Student: The target is the UPF0235 protein VR64_06845 from Desulfobacterales, possibly one domain of it: MFETQFTSDGVTFWVLVQPRASKKEIVGLHQDALKIKLTAPPVEGAANKQCIEVLADALERPKTTLTIIAGLTNRRKQVLVQARHGTMAAAEKEAVRQRLEYMAHPKK

The starting design is a 91-residue minibinder: MSQEEKQRIAARHLAAYEELLVPRLARAREEHGLSDAQVKAVRDRMDDPVVDHQQAFFQSGAPDAAERFARGMAEVMTEAEFEEQLRKVLQ

Modelled complex:
Amino acid sequence: MFETQFTSDGVTFWVLVQPRASKKEIVGLHQDALKIKLTAPPVEGAANKQCIEVLADALERPKTTLTIIAGLTNRRKQVLVQARHGTMAAAEKEAVRQRLEYMAHPKK
Amino acid sequence: MSQEEKQRIAARHLAAYEELLVPRLARAREEHGLSDAQVKAVRDRMDDPVVDHQQAFFQSGAPDAAERFARGMAEVMTEAEFEEQLRKVLQ
Repeated sequence: MFETQFTSDGVTFWVLVQPRASKKEIVGLHQDALKIKLTAPPVEGAANKQCIEVLADALERPKTTLTIIAGLTNRRKQVLVQARHGTMAAAEKEAVRQRLEYMAHPKK
Repeated sequence: MSQEEKQRIAARHLAAYEELLVPRLARAREEHGLSDAQVKAVRDRMDDPVVDHQQAFFQSGAPDAAERFARGMAEVMTEAEFEEQLRKVLQ
């Protein structure tokens, strides 16, 4: 089951990162996390930066609204999505959750 | 550090960045007649070092680094850096 959590500041979710892949790709749900293939090496910061870039593009949100808050040296990472200004409204949190669910279950 | 504290710090960092960036973009938009696409392009260029700065904070784990990170935002987002990225978009 894909796990997303609403917090006072936004929405959190888990990703599972596969570095050194041949292409960047949001694969879909893997257990409770969103699996993401990255081309970056698994060295300090590179994979994290690319992870945020891929997620921000897919969510159609600014990179600065996404933060890795856990698992910075681990392939399993927790990501926080916040509003650009002020507190994220409940409707915005639900829209983010719905977009994440779409990414977890891609059409093919 | 608690998950709640990490989220609050991330919010403060983003607020500090927006406080510096918003008036600069407004001034540039008025002065140069920027399109929405040009505004987005300038913002995208300025966002990159901010993401790097924020991730370095959480990777360090230092308990007093949050205040230092917020003050460091002005050092990352200088007027000169903004003007350079604006110039690249206007070329």

Where do they meet?

Tutor: Two binder helices lie across a patch of target helices, strands and loops. On helix 1, Q7 reaches target T7 and Q82, L14 rests on target T64 and T65, and E18 lies against target R84 and H85. On helix 2, D47, V50 and V51 gather around target T64, D48 pairs with target K49 and K63, and Q54 and F58 meet target T67. All structures and binding effects here come from computation, not measurement.

Student: What does D47K do?

Tutor: It comes out behind the start in the prediction. The aspartate on helix 2 sits against target T64, and with lysine the binder has no reliable placement. Target K63 and R84 are nearby, so charge repulsion is a plausible cause.

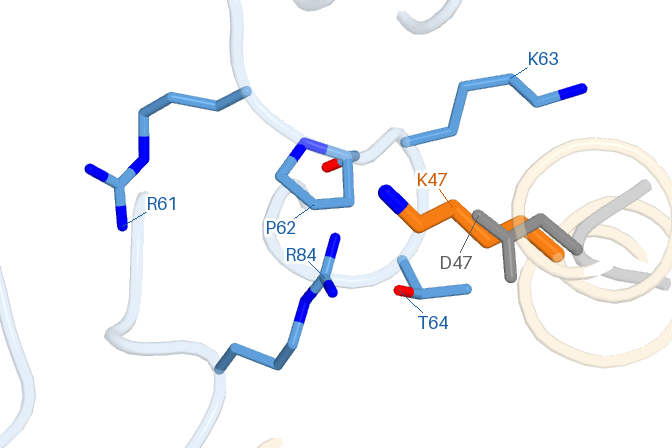
D47K is overlaid on the earlier pose near target K63, T64 and R84, with the old side chain gray, the new one orange and target residues blue. Here and below, any dashes link polar atoms that lie close in one sampled model; a bond that most other predictions lack is treated as absent in the text.

Student: What about D48G?

Tutor: The modelled interaction gets weaker, so the start remains the best design so far. D48 forms salt bridges with target K49 and K63, despite the like charge of target E53 nearby. Glycine cannot make those bridges and may also loosen helix 2, though the new pose is too uncertain to tell.

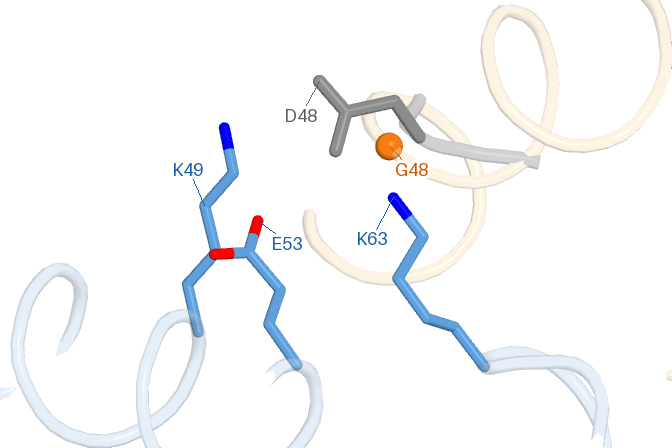
D48G is shown with target K49, E53 and K63.

Student: How does P23A fare?

Tutor: Predicted affinity rises sharply, and the edit is carried forward. Neither residue at this helix 1 position keeps steady contact with the target. Proline disrupts helical hydrogen bonding, so alanine may help the helix sit differently. Elsewhere, binder Q3 and Q54 gain hydrogen bonds to the backbone of target I69 and T64 respectively, and binder F58 reaches I69. Binder K6 loses its hold on that isoleucine, and binder Q7 loses its bond to target T7.

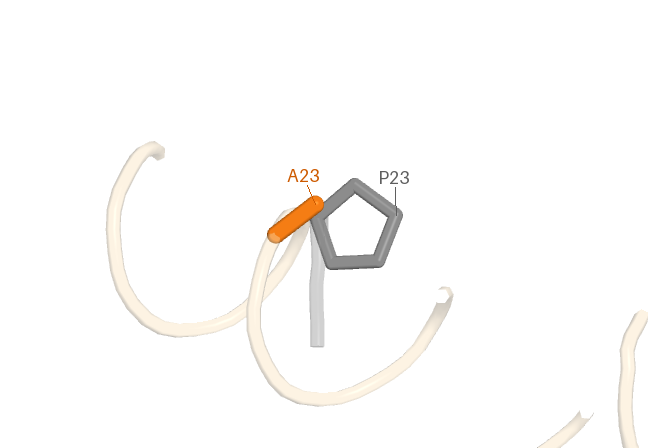
P23A is shown with the old binder overlaid on the new pose and no target residue close enough to draw.

Student: With A23 in place, what happens with D47K+V51L?

Tutor: The pair is predicted to be very harmful and is dropped. Both original residues touch target K63 and T64, and V51 also meets target I52. The edited binder finds no dependable pose. Repulsion from the lysine may contribute again, while the leucine's share cannot be separated.

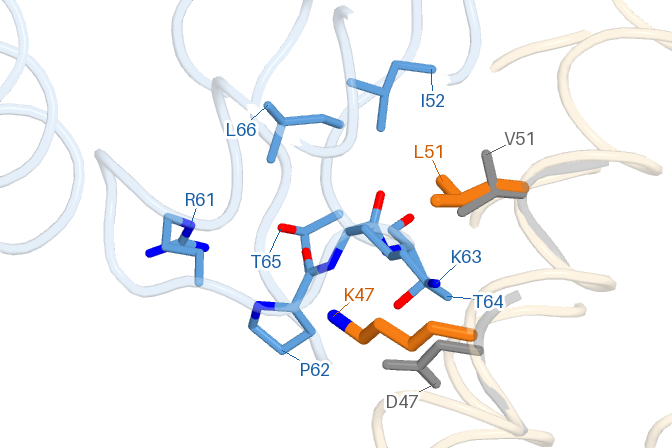
D47K+V51L is overlaid on the earlier pose near target I52, K63 and T64.

Student: And R43Q+V51H?

Tutor: This design comes out far behind the best design so far in the prediction. On helix 2, Q43 removes a positive charge near target R84 but makes no lasting contact. H51 keeps target I52 and bonds to the backbone of target L66, giving up valine's contacts with target K63 and T64. Binder Q55 also loses target I52. Histidine may fit poorly in valine's space, but neither edit is tested alone.

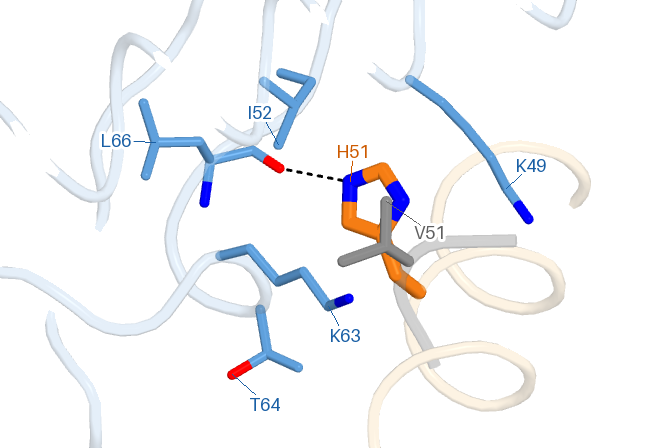
V51H is shown with target I52, K63, T64 and L66.

Student: What comes of D47L+Q55L?

Tutor: Predicted affinity falls steeply. Beforehand, D47 lies against target K63 and T64, while Q55, further along helix 2, touches target I52 and bonds to the backbone of target I68. Leucine side chains offer neither charge nor hydrogen bonds, which may matter, but the new placement is too doubtful to interpret.

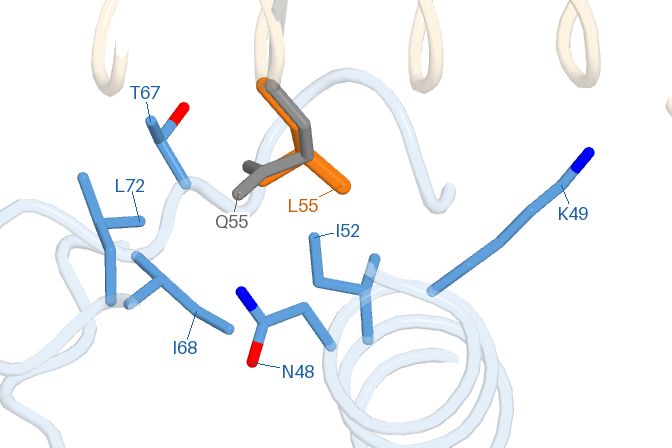
Q55L is overlaid on the earlier pose near target I52, I68 and L72.

Student: How about D48E+V51D?

Tutor: The modelled interaction gets much weaker, with no trustworthy pose. Glutamate keeps the charge that D48 presents to target K49 and K63, but lengthens the side chain. D51 puts a charge where valine nestles against target I52, K63 and T64. Burying it could be costly, although either edit may be responsible.

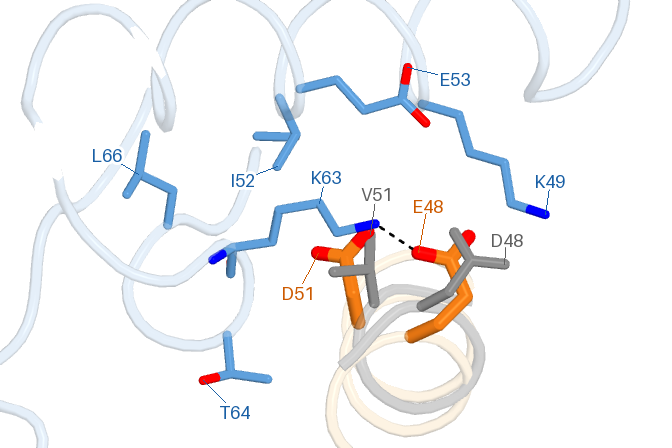
D48E+V51D is shown with target K49, I52, E53, K63 and T64.

Student: What is the effect of L14F+F58M?

Tutor: It is predicted to be strongly deleterious. On helix 1, L14 covers target T64 and T65, whereas F14 keeps only T64. On helix 2, F58 covers target T67 and I69, whereas M58 keeps only T67. Contacts shift elsewhere too, including a new salt bridge from binder R8 to target D9. Both replacements are hydrophobic, which suggests that shape matters at one or both positions.

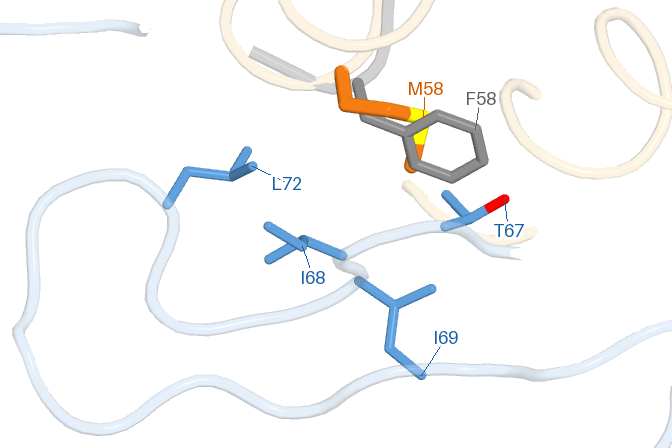
F58M is shown with target T67, I68, I69 and L72.

Student: Where does D44S+Q54K land?

Tutor: It is predicted to be neutral and is not kept. Position 44 on helix 2 only grazes target K63 with either side chain. K54 retains glutamine's hydrogen bond to the backbone of target T64, adding bonds to the backbone of target L66 and to target T67. The cost of taking lysine out of water may offset those additions.

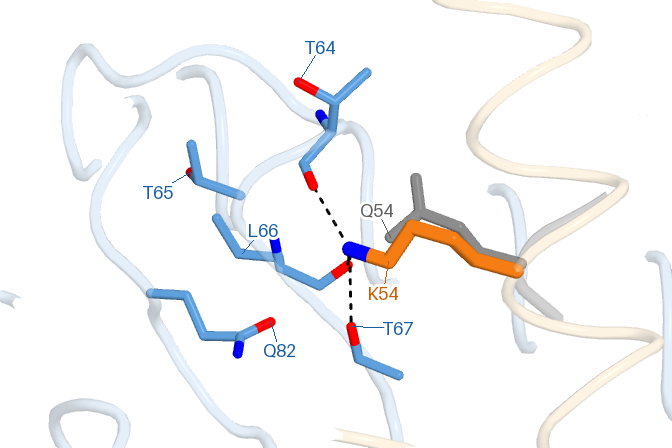
Q54K is shown with target T64, L66 and T67.

Student: What does D47K alone do in the design carrying A23?

Tutor: It comes out far behind in the prediction. The aspartate's contacts with target K63 and T64 give way to an unresolved pose. This edit is therefore enough for a large predicted loss without V51L, consistent with a positive charge being unwelcome beside target K63.

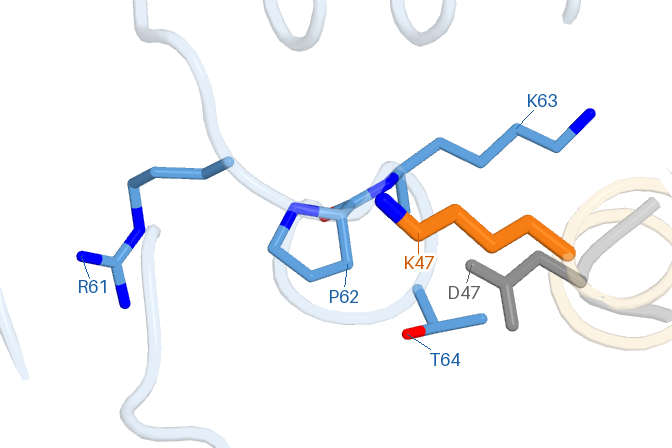
D47K is overlaid on the earlier pose near target R61, P62, K63 and T64.

Student: And D44I+D48Y?

Tutor: Predicted affinity falls a long way, and the binder cannot be placed with confidence. D44 only brushes target K63, but D48 bridges target K49 and K63, which uncharged tyrosine cannot do in the same way. That is a likely cause, though the pair also removes the charge at 44.

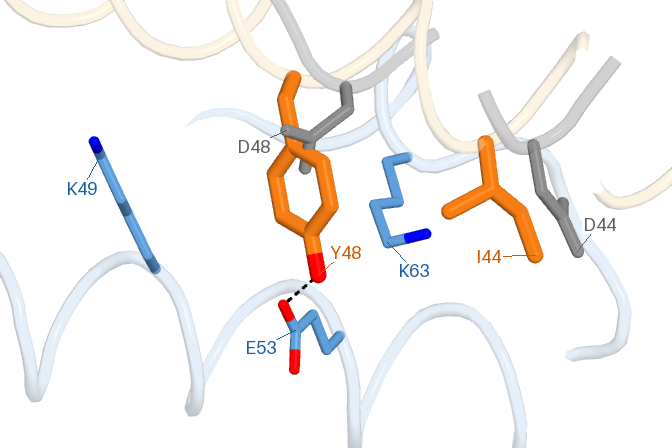
D44I+D48Y is shown with target K49, E53 and K63.

Student: What happens with L20I+Q55W?

Tutor: The modelled interaction gets stronger, and both edits join P23A in the best design so far. Position 20 on helix 1 has no stable target contact before or after. W55 trades glutamine's contact with target I52 and bond to the target I68 backbone for packing against target N48, I68 and L72. Binder Q7 regains its bond to target T7, while binder D48 loses target K49 and binder V51 loses target I52. The broad ring might help, but so might an indirect effect of I20.

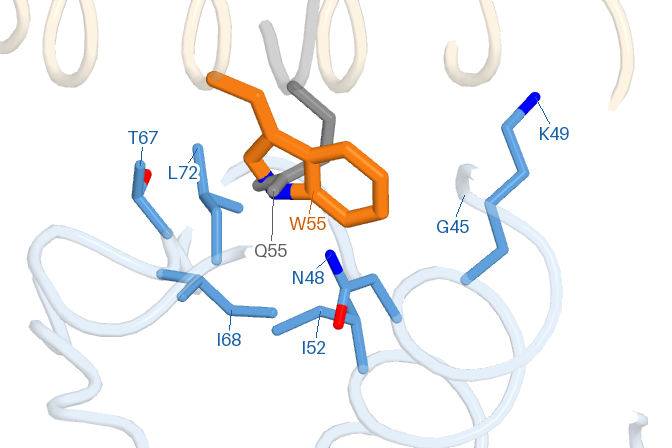
Q55W is shown with target N48, I52, I68 and L72.

Student: How does R8E+A15G compare?

Tutor: It is predicted to be harmful and is set aside. Both positions are on helix 1 at the interface's rim. Residue 8 skims target D9 either way, and residue 15 stays marginally in touch with target R84 and H85 while losing G86. These contacts explain little. Glycine may destabilize the helix, or glutamate may repel target D9.

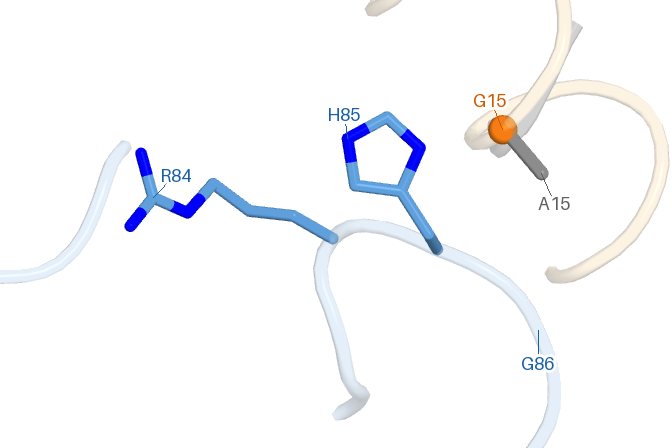
A15G is shown with target R84, H85 and G86.

Student: What about V51T+W55Q?

Tutor: Predicted affinity holds about level, so V51 and W55 stay. Threonine, similar to valine in shape, keeps the contacts with target K63 and T64. Q55 gives up the ring's packing and only grazes target T67, I68 and L72. Unless threonine compensates, that packing seems to be worth little.

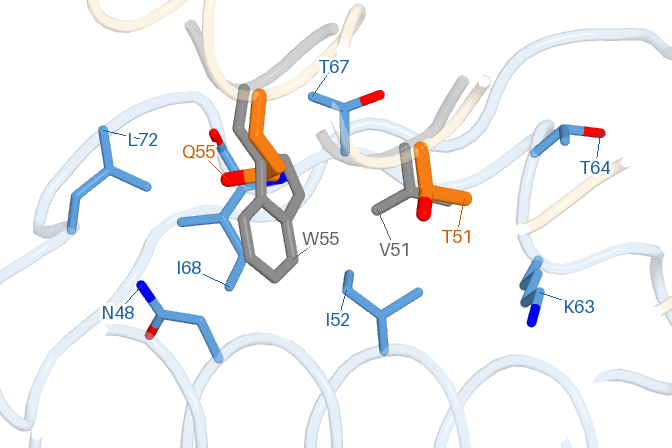
V51T+W55Q is shown with target N48, K63, T64, I68 and L72.

Student: What does E18I do?

Tutor: The modelled interaction gets far weaker. In the best design so far, E18 on helix 1 rests against target R84 and H85 and forms a salt bridge with that arginine. Isoleucine still touches target R84 but loses the bridge and the histidine contact, and binder D52 loses its bridge to target K49. As a lone edit, this points to the value of an acid beside that target loop.

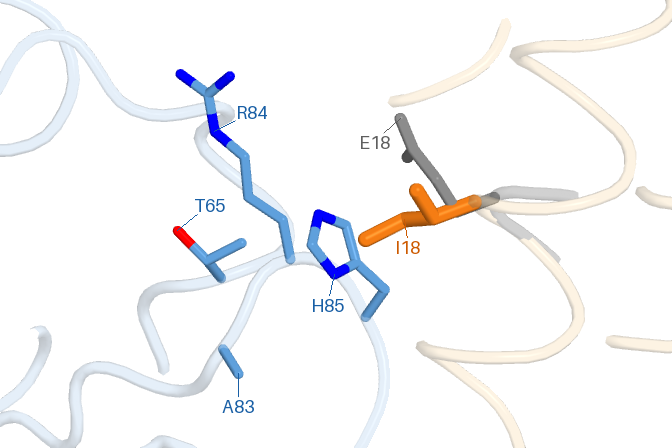
E18I is shown with target T65, A83, R84 and H85.

Student: And R8Y?

Tutor: It is predicted to be harmless but brings no clear gain, so R8 stays. Arginine and tyrosine alike make only glancing contact with target D9, which probably leaves little to change at this edge of helix 1.

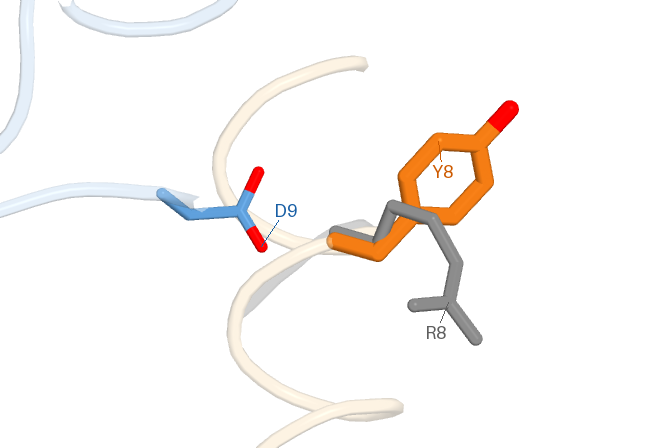
R8Y is shown with target D9.

Student: How does W55S+Q59N fare?

Tutor: It comes out ahead in the prediction, and both edits are kept. S55 surrenders the packing against target N48, I68 and L72 and barely reaches the target. One turn along helix 2, N59 keeps glutamine's contact with target L72 and adds a hydrogen bond to the backbone of target I68. Target K49 switches its salt bridge from binder D52 to binder D48. The shorter amide may suit this strand, with serine making room, but neither edit is isolated.

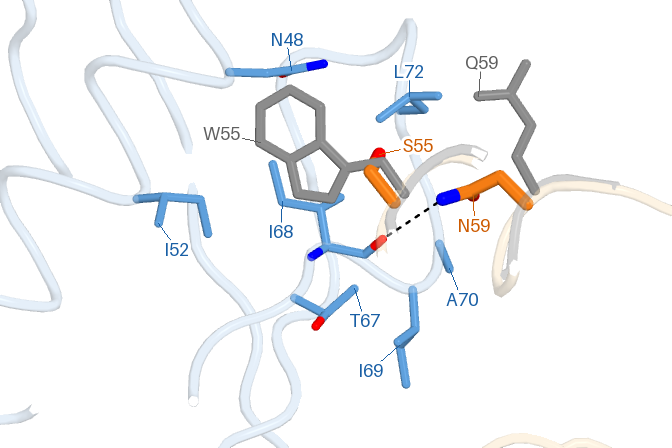
W55S+Q59N is shown with target N48, T67, I68 and L72.

Student: Which design is best overall?

Tutor: The one carrying L20I+P23A+Q55S+Q59N relative to the start. It comes out far ahead of the starting design in the prediction, with a confidently modelled interface. Its sequence is: MSQEEKQRIAARHLAAYEEILVARLARAREEHGLSDAQVKAVRDRMDDPVVDHQSAFFNSGAPDAAERFARGMAEVMTEAEFEEQLRKVLQ

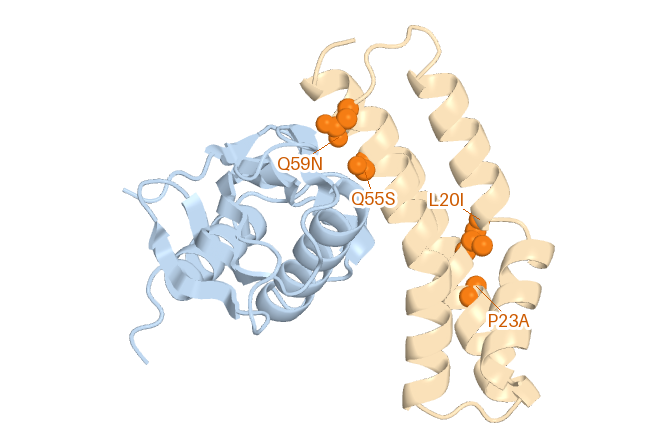
The whole final complex is shown with the target pale blue, the binder pale orange and side chains that differ from the start as orange spheres.

Student: So what does this target want from a binder?

Tutor: The predictions favor acids facing its basic residues: binder E18 at target R84, binder D47 beside target K63, and binder D48 between target K49 and K63. They also favor closely fitting packing, with binder L14 on target T64 and T65, a compact branched side chain at binder 51 against target K63 and T64, and binder F58 over target T67, I69 and L80. The evidence for those shapes comes from paired edits, so it is less certain.

Polar side chains complete the modelled interface. Binder E4 and Q7 bond to target S8 and T7, while binder Q54 and N59 bond to the backbone of target T64 and I68. Binder position 55 can be small when paired with N59, and alanine is strongly favored over proline at binder 23, even without steady target contact.

The predictions argue against lysine at binder 47, glycine at 48 and isoleucine at 18, and more tentatively against larger or charged residues at 51. Extra contacts alone, as with binder K54, need not raise predicted affinity.